Reading a nanobody interface on ribosomal protein bL21, one mutant at a time

The target is bL21 from Amygdalobacter, a protein of the large subunit of the bacterial ribosome. The chain used here may be only one domain of it.

Target sequence: MYAIIATGGKQYRVAVGEDVFVEKLELEAGQSVELAVLAISDENGLHLQDQLQNSKVVASVVKQGKNKKIYVMRYTPKKRSKRKQGHRQPYTRLHIESITL

The site is built mostly from strands and loops. Much of it is greasy: I4, A6, V33, L35, L38 and A39 lie on strands, and L25, L27, A36, V37, L46 and L48 lie in loops. Polar groups are mixed in, notably T7, Q11 and E34 on strands, Q49 in a loop and D50 in a helix. The glycines G8 and G9 expose little but backbone.

The binder is a nanobody, a single antibody domain that reaches its target mainly through three loops, CDR1, CDR2 and CDR3. Residues are numbered straight along each chain, not by an antibody scheme.

Starting nanobody: QVKLQQSGGGLVQPGGSLRLSCAASESLDNFQIVGWYRQAPGNQRELVATIFKGGLIHYADSVKGRFTISRDNAKNTVYLQMNNLEPGDTAVYYCNLLRVTGLSGKYQYWGQGTQVTVSS

Folding the sequences together gives this model.
């Protein structure tokens, strides 16, 4: 059994007991959150729209963090150089507590 | 407000083909799901086909192998190619776009509907 949820403009396939790393949410560690459910798949197939009317996907916030540094390339007019700048993308780590159809 | 303009449809004989179009007033990348539904007289509206932003495509069993959903992001348009049409495909067809806002806000936008009639 899995669900497809959407947050931060992205979609994630999730199952109960998994951790997912999503675009930062303004939530505190330990807080529970209901996620927007787009689909749930079980032994009876894929469930959409009207079949999701009473569905829930509940997650808890494990932590707020930042991804691994990425490099930003810059052009310097008098010389060409590769400039390394640390830029870490914020994320929220969620633990999937339940998927209810 | 998102606006959807549908085109296509009409009367066709069994075994015939039609192509439905749905042009959106903004980028299709703003939506998590784009798709087509239909409603025959006296029935509930039913899912026909959807495309998830992540690329997953789903068809109702009754149309699988006969219908093909596609999208053209440059034209902000969703298509439904309907082949080997049957009288049971007679319905009003609606395009539907679903957007998620905030944590769990789901918003759907519907086209005006187009009649498809399959009769001998």
């Amino acid at each position: 059994m899995y669900a497809i949820i959407a947050t931060g403009g992205k979609q994630y396939r999730v199952a109960v007991g998994e951790d997912v790393f999503v675009e930062k949410l303004e939530l505190e560690a330990g807080q529970s959150v209901e996620l927007a459910v787009l689909a749930i798949s079980d032994e009876n197939g894929l469930h959409l729209q009207d079949q999701l009317q009473n569905s829930k996907v509940v997650a808890s916030v494990v932590k707020q963090g930042k991804n691994k540094k990425i490099y930003v390339m810059r052009y310097t007019p008098k010389k060409r150089s590769k400039r390394k700048q640390g830029h870490r993308q914020p994320y929220t780590r969620l633990h999937i507590e339940s998927i209810t159809l | 407000q998102v606006k959807l303009q549908q085109s296509g449809g009409g009367l066709v004989q069994p075994g015939g083909s039609l192509r439905l179009s749905c042009a959106a007033s903004e980028s299709l990348d703003n939506f998590q799901i784009v798709g087509w539904y239909r409603q025959a007289p006296g029935n509930q509206r039913e899912l026909v086909a959807t495309i998830f932003k992540g690329g997953l495509i789903h068809y109702a069993d009754s149309v699988k192998g006969r219908f093909t959903i596609s999208r053209d992001n440059a034209k902000n348009t969703v298509y439904l190619q309907m082949n080997n049409l049957e009288p049971g495909d007679t319905a009003v067809y609606y395009c539907n776009l679903l957007r998620v806002t905030g944590l769990s806000g789901k918003y759907q936008y519907w086209g005006q509907g187009t009649q498809v009639t399959v009769s001998s």

In the starting model, Q32 in CDR1 packs on the target's A6, Q11 and L38 and hydrogen-bonds to G9 and Q11. In CDR2, F52 covers I4, Q11, L38, A39 and L48. In CDR3, L103 packs on L25 and V33, while Q108 hydrogen-bonds to Q49.

Structures and binding outcomes in this document are all computed; none has been measured. Each mutant is compared with the reference, meaning the best design so far, which at first is the starting nanobody.

1. What does the edit S104→A do in CDR3? The mutant is about as likely to bind as the reference, by the model, so S104 stays. The binder's S104 packs on the target's A36, and A104 does the same. Both side chains are small, which probably explains why the swap matters so little. Elsewhere, the binder's H58 loses its packing on L48, at no clear predicted cost.

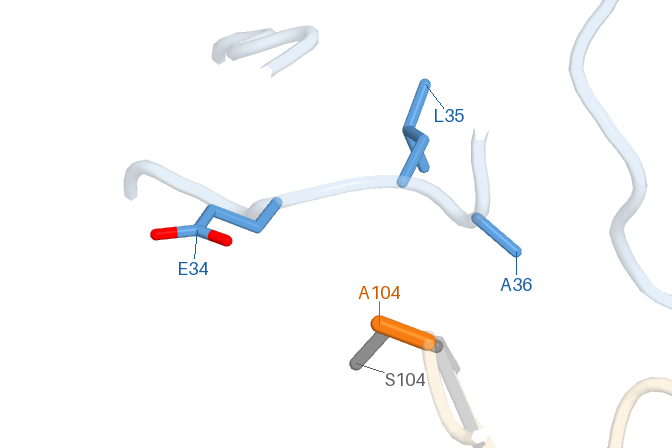
S104→A beside target residues E34, L35 and A36, with the old side chain gray, the new one orange and the target blue. Throughout, dashed lines are the polar contacts of just the one model drawn; the text follows the consensus of the predictions, so the two can differ.

2. What if F52→H in CDR2 is combined with Q108→Y in CDR3? This mutant is much less likely to bind, by the model, and neither edit is kept. In the reference, F52 spreads over I4, Q11, L38, A39 and L48, and Q108 hydrogen-bonds to Q49. In the mutant, neither new residue can be placed reliably against the target. Histidine is more polar than phenylalanine and may suit that greasy patch poorly, but the edits come together and the blame cannot be divided.

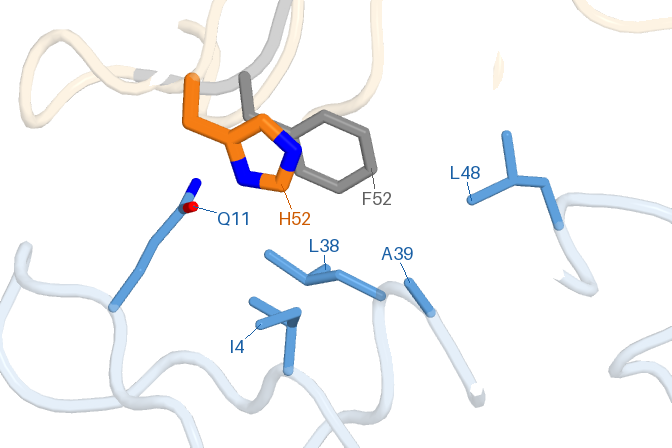
F52→H beside target residues I4, Q11, L38, A39 and L48.

3. How does Q108→T, a single edit in CDR3, compare? It is predicted to bind about as tightly as the reference, which remains unchanged. Q108 hydrogen-bonds to the target's Q49; the shorter T108 only grazes it. F52 also gives up its packing on L38, and H58 its packing on L48. The prediction hardly moves despite these losses, so the Q108 bond does not seem decisive by itself.

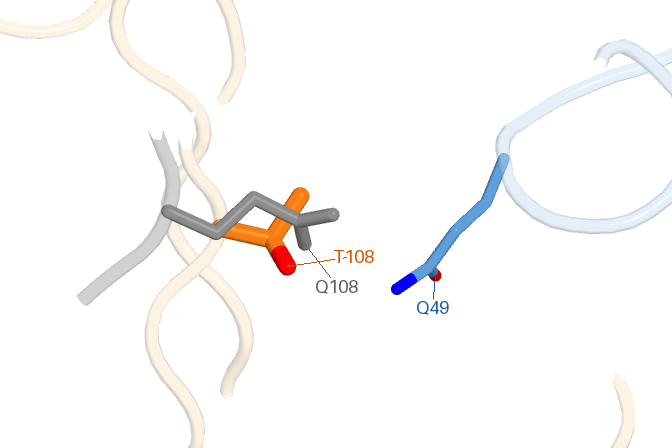
Q108→T beside target residue Q49.

4. Can L56 in CDR2 become methionine, L56→M? By the model, the mutant is neither more nor less likely to bind, and L56 is kept. L56 makes only slight contact with I4 and L46, and M56 makes none that lasts. Around it, Q108 gains packing on Q49, while F52 loses L38 and H58 loses L48. Both side chains are greasy and similar in size, which fits the small effect.

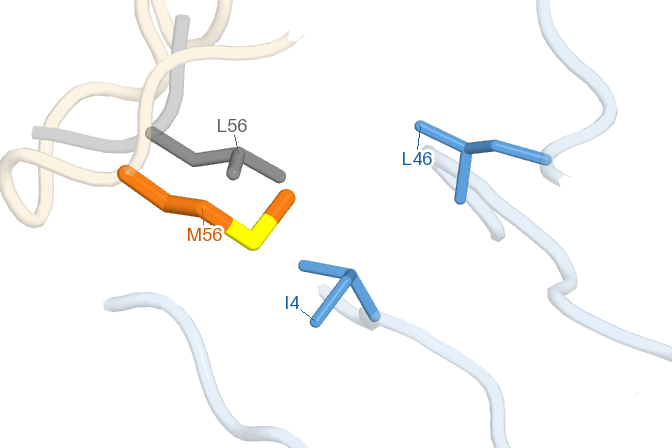
L56→M beside target residues I4 and L46.

5. What follows from I33→V in CDR1? The predicted binding is essentially level with the reference, and I33 stays. I33 packs on the target's L38, and so does V33. Valine is slightly smaller but just as greasy, so a similar result is unsurprising.

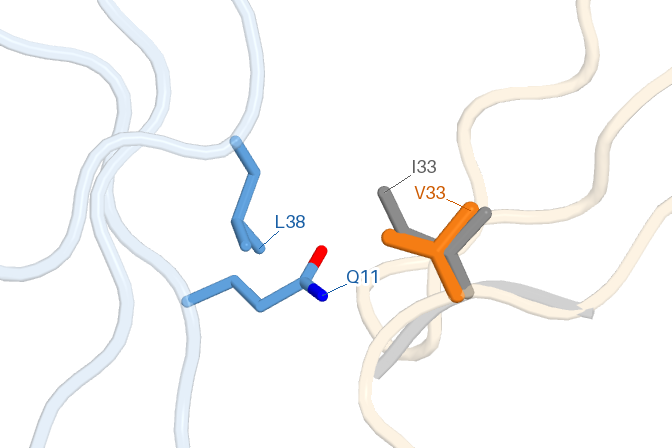
I33→V beside target residues Q11 and L38.

6. What does Q32→T do in CDR1? The mutant is predicted to bind far more weakly, and Q32 remains. Q32 packs on A6, Q11 and L38. Its side chain hydrogen-bonds to the backbone of G9 and to Q11, and its own backbone also bonds to Q11. With T32, no dependable placement survives. Threonine is polar too, but shorter, and it probably cannot cover the same ground.

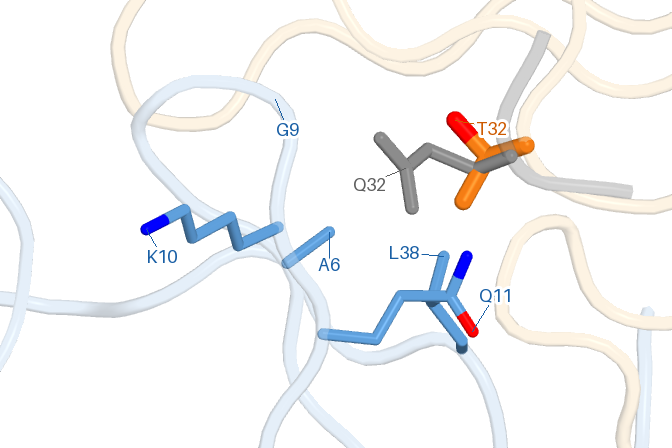
Q32→T beside target residues A6, G9, K10, Q11 and L38.

7. Does a tyrosine serve at the edge of CDR2, through L56→Y? The mutant is less likely to bind, by the model, and the edit is dropped. L56 lightly touches I4 and L46; Y56 lightly touches only L46. Meanwhile F52 loses L38, H58 loses L48, and the backbone of G54 loses its hydrogen bond to Q11. The larger ring may disturb its neighbors without earning a firm contact of its own.

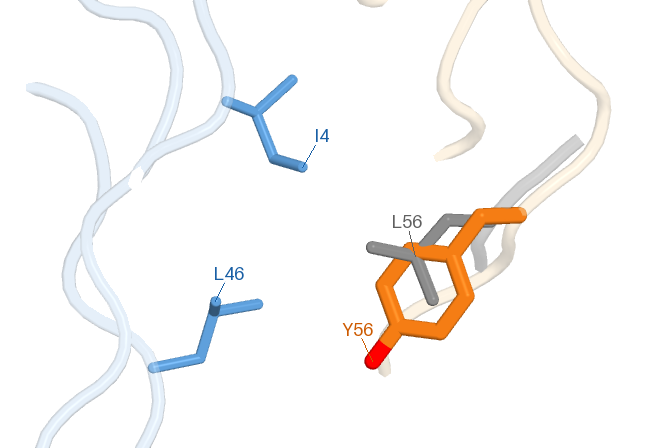
L56→Y beside target residues I4 and L46.

8. What changes with L103→Y in CDR3? The mutant is predicted to bind more tightly, and it becomes the reference, so Y103 is carried forward. L103 packs on the target's L25 and V33. Y103 packs on both and also on L27 and L35, and its backbone hydrogen-bonds to the backbone of A36. Nearby, G102 gains a backbone bond to G8, and K106 gains packing on A36. The broad, partly greasy ring likely covers more of this leucine-rich patch.

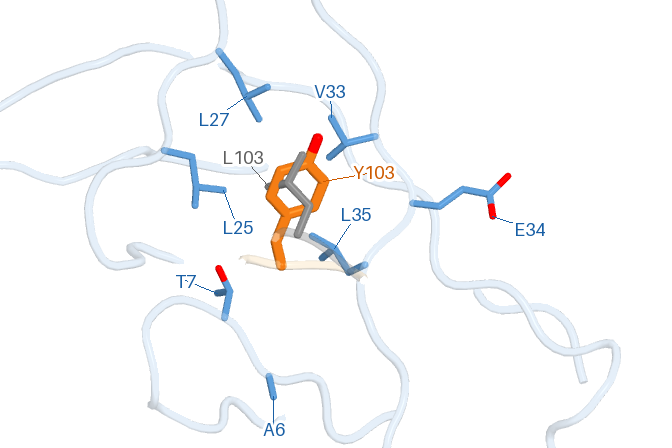
L103→Y beside target residues A6, T7, L25, L27, V33, E34 and L35.

9. With Y103 in place, what do Q32→W in CDR1 and F52→S in CDR2 do together? This mutant is much less likely to bind, by the model, and the reference stands. Q32 brings its packing and hydrogen bonds around G9 and Q11, and F52 its wide cover from I4 to L48. Neither W32 nor S52 settles into a trustworthy position. Tryptophan is bulky and serine is small and polar, so each could be a poor replacement, but the pair does not show which one does the harm.

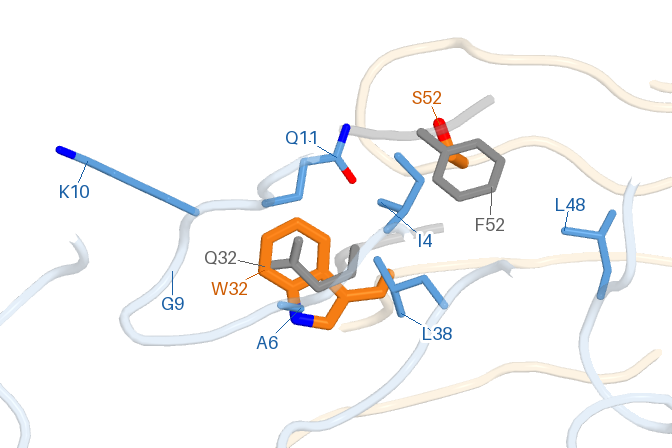
Q32→W and F52→S beside target residues I4, A6, G9, K10, Q11, L38 and L48.

10. What about Q32→E, which adds a negative charge in CDR1? The mutant is more likely to bind, by the model, and E32 joins Y103 in the new reference. E32 still packs on A6 and L38, and both its side chain and its backbone still hydrogen-bond to Q11. It gives up the bond to G9 and the packing on Q11, so the contacts alone do not explain the gain. The target's positively charged K10 lies next in the chain to both residues, and attraction between opposite charges may help, although no contact with K10 is seen.

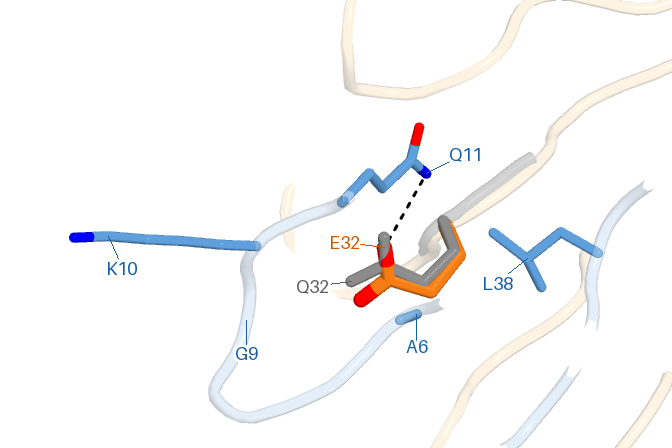
Q32→E beside target residues A6, G9, K10, Q11 and L38.

11. What if E32→M is paired with Y103→L, which restores the original CDR3 residue? The mutant is predicted to bind far more weakly, and E32 and Y103 both stay. M32 packs on A6, G9, Q11 and L38 and keeps its backbone bond to Q11, but the side-chain bond is gone. L103 keeps L25, V33 and the backbone bond to A36, but loses L27 and L35. K106 also stops packing on A36. Charge and aromatic surface vanish together, so their shares in the drop are unknown.

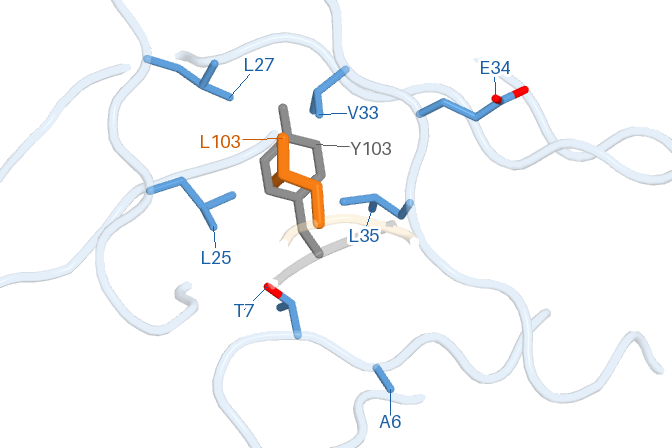
Y103→L beside target residues A6, T7, L25, L27, V33, E34 and L35.

12. Does phenylalanine do anything different in CDR2, through L56→F? By the model, this mutant is less likely to bind, and L56 is retained. F56 does pack on L46, which L56 only brushes. Y103 also gains a side-chain hydrogen bond to the backbone of E26, but it loses L35, and K106 loses A36. The bulkier ring may gain its contact at the expense of the CDR3 packing.

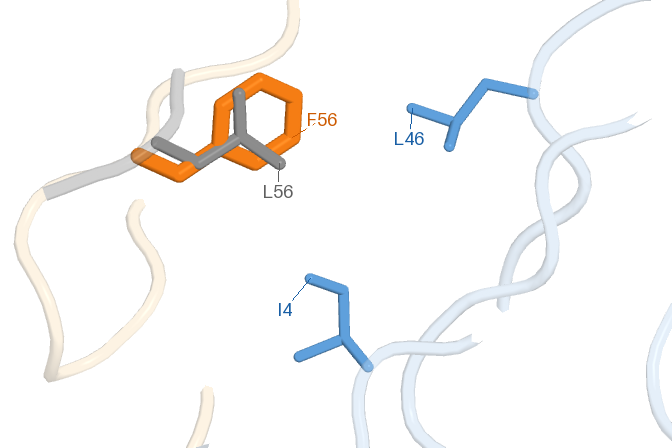
L56→F beside target residues I4 and L46.

13. How does the CDR3 loop take S104→P? The mutant is much less likely to bind, by the model, so S104 remains. In this reference, S104 makes only glancing contact with E34 and A36, and P104 has no reliable position at all. The lost contact is too small to explain the fall. Proline stiffens the backbone, which may upset a loop whose neighboring Y103 does much of the packing.

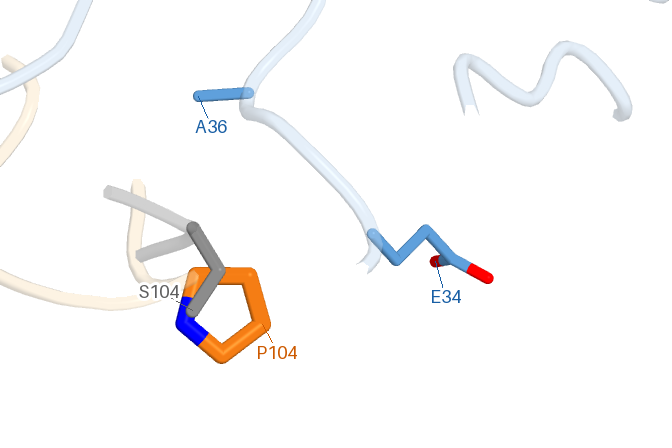
S104→P beside target residues E34 and A36.

14. What do L56→I in CDR2 and S104→H in CDR3 do together? They give a mutant predicted to bind more weakly, and neither is adopted. I56 loses the light touch on I4 and L46, while H104 grazes E34 and A36 much as S104 does. The backbone of G54 also loses its bond to Q11. That loss may contribute, but the two edits cannot be told apart.

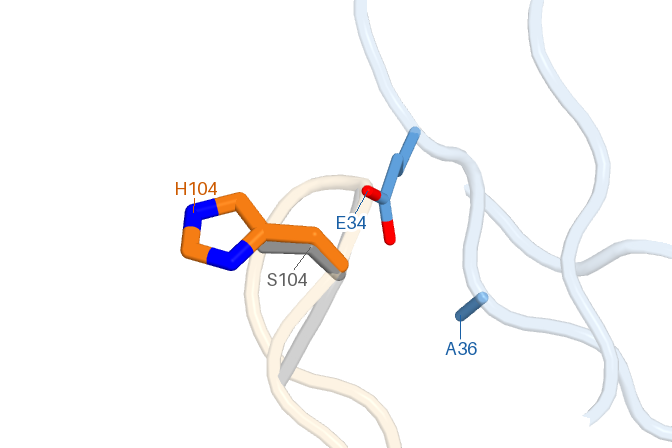
S104→H beside target residues E34 and A36.

15. What does S104→A do now that the reference carries E32 and Y103? This time the mutant is less likely to bind, by the model, and serine is kept. Both S104 and A104 lightly touch E34 and A36, so the contacts give no explanation. The same edit was neutral in the starting design, which shows that an edit's predicted effect can depend on its surroundings.

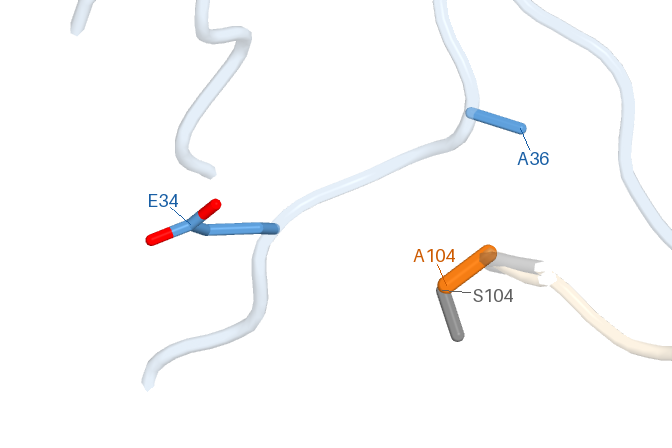
S104→A beside target residues E34 and A36.

16. Can CDR2 accept an acid at its glycine, G54→D? The mutant is predicted to bind far more weakly, and G54 stays. In the reference, the backbone of G54 hydrogen-bonds to Q11; D54 cannot be placed with any assurance. Glycine has no side chain, so aspartate adds both bulk and charge, and this tight contact may not tolerate them.

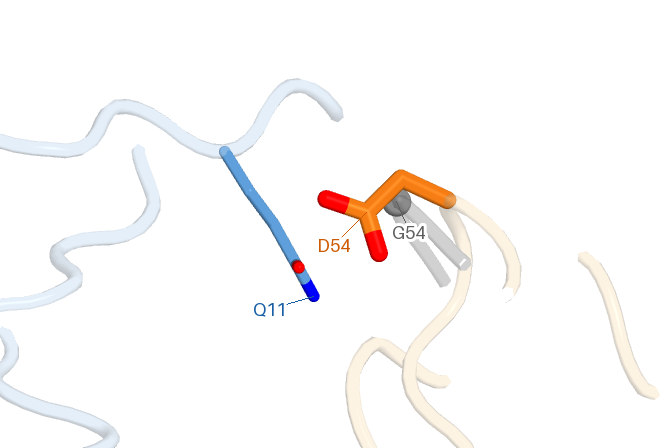
G54→D beside target residue Q11, with the mutant laid onto the earlier design's pose.

17. What happens with T50→K in CDR2 and S104→F in CDR3? This pair is much less likely to bind, by the model, and the reference is unchanged. T50 lightly touches L48, and S104 does the same to E34 and A36. Neither K50 nor F104 finds a credible place. A charged lysine is a doubtful partner for a leucine, but the large F104 may be equally at fault.

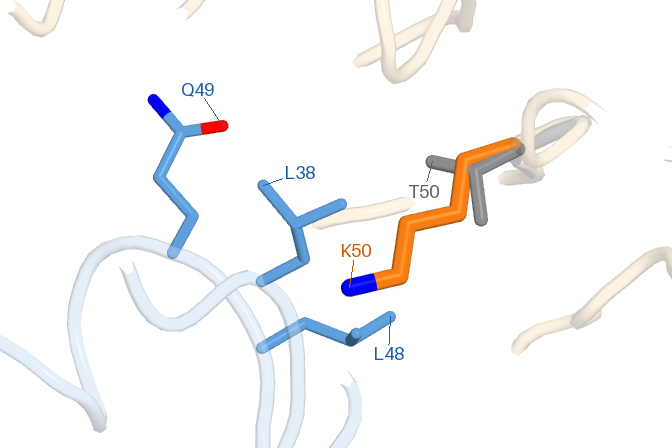
T50→K beside target residues L38, L48 and Q49, with the mutant laid onto the earlier design's pose.

18. And T50→V in CDR2 with Q108→N in CDR3? The mutant is more likely to bind, by the model, and V50 and N108 enter the reference together. V50 packs on L48, which T50 only grazes, and N108 hydrogen-bonds to Q49, which Q108 barely meets in this reference. F52 gains L46, and N96 gains a bond to Q49. In exchange, Y37 loses its bond to Q49, K53 its bond to the backbone of G9, and G54 its backbone bond to Q11. Greasy valine plausibly suits L48, but the gain belongs to the pair.

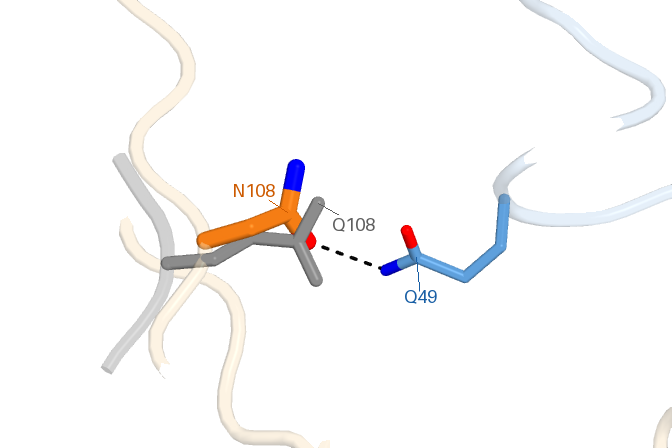
Q108→N beside target residue Q49.

19. What does G54→D do in this newer reference? The mutant is predicted to bind about equally well, and G54 is kept. Here G54 has no steady contact with the target, and D54 merely skims Q11. With no G54 bond to lose, the edit may simply have less to spoil than it did before.

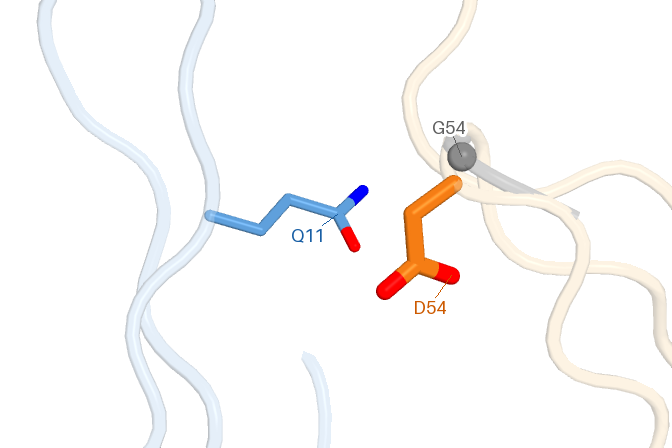
G54→D beside target residue Q11.

The best design overall is therefore the one carrying Q32→E, T50→V, L103→Y and Q108→N. By the model, it is much more likely to bind than the starting nanobody.

Final nanobody: QVKLQQSGGGLVQPGGSLRLSCAASESLDNFEIVGWYRQAPGNQRELVAVIFKGGLIHYADSVKGRFTISRDNAKNTVYLQMNNLEPGDTAVYYCNLLRVTGYSGKYNYWGQGTQVTVSS

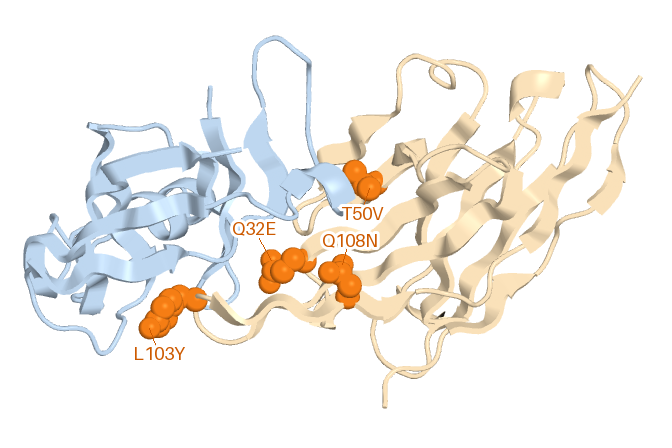
The whole final complex, with the target pale blue, the binder pale orange and the side chains that differ from the start as orange spheres.

What does this target want from a binder? In CDR1, the predictions favor a side chain at position 32 that is long and polar enough to reach Q11, with glutamate ahead of glutamine. Threonine fails there alone; tryptophan and methionine fail only in company with other edits. Position 33 needs a greasy residue against L38, and isoleucine and valine serve equally.

In CDR3, position 103 favors tyrosine, which spreads over L25, L27, V33 and L35. Position 104 is best left as serine: alanine ranges from neutral to harmful, proline is badly tolerated, and histidine and phenylalanine appear only in losing pairs. Position 108 meets Q49 and favors a modest polar residue. Asparagine is in the best design, though its own share is unproven, and threonine is neutral in the starting design.

In CDR2, F52 looks worth keeping for its broad greasy cover, although its two replacements were never tested alone. Valine at position 50 suits L48, again with credit shared. Position 56 gains nothing from aromatic rings, and leucine or methionine is the safer choice. G54 is best left alone, since aspartate there is harmful in one setting and neutral in another.

Overall, the predictions favor greasy and aromatic cover over the leucines, polar reach to Q11 and Q49, and caution with bulk, stiffness or charge where the loops sit close to the target.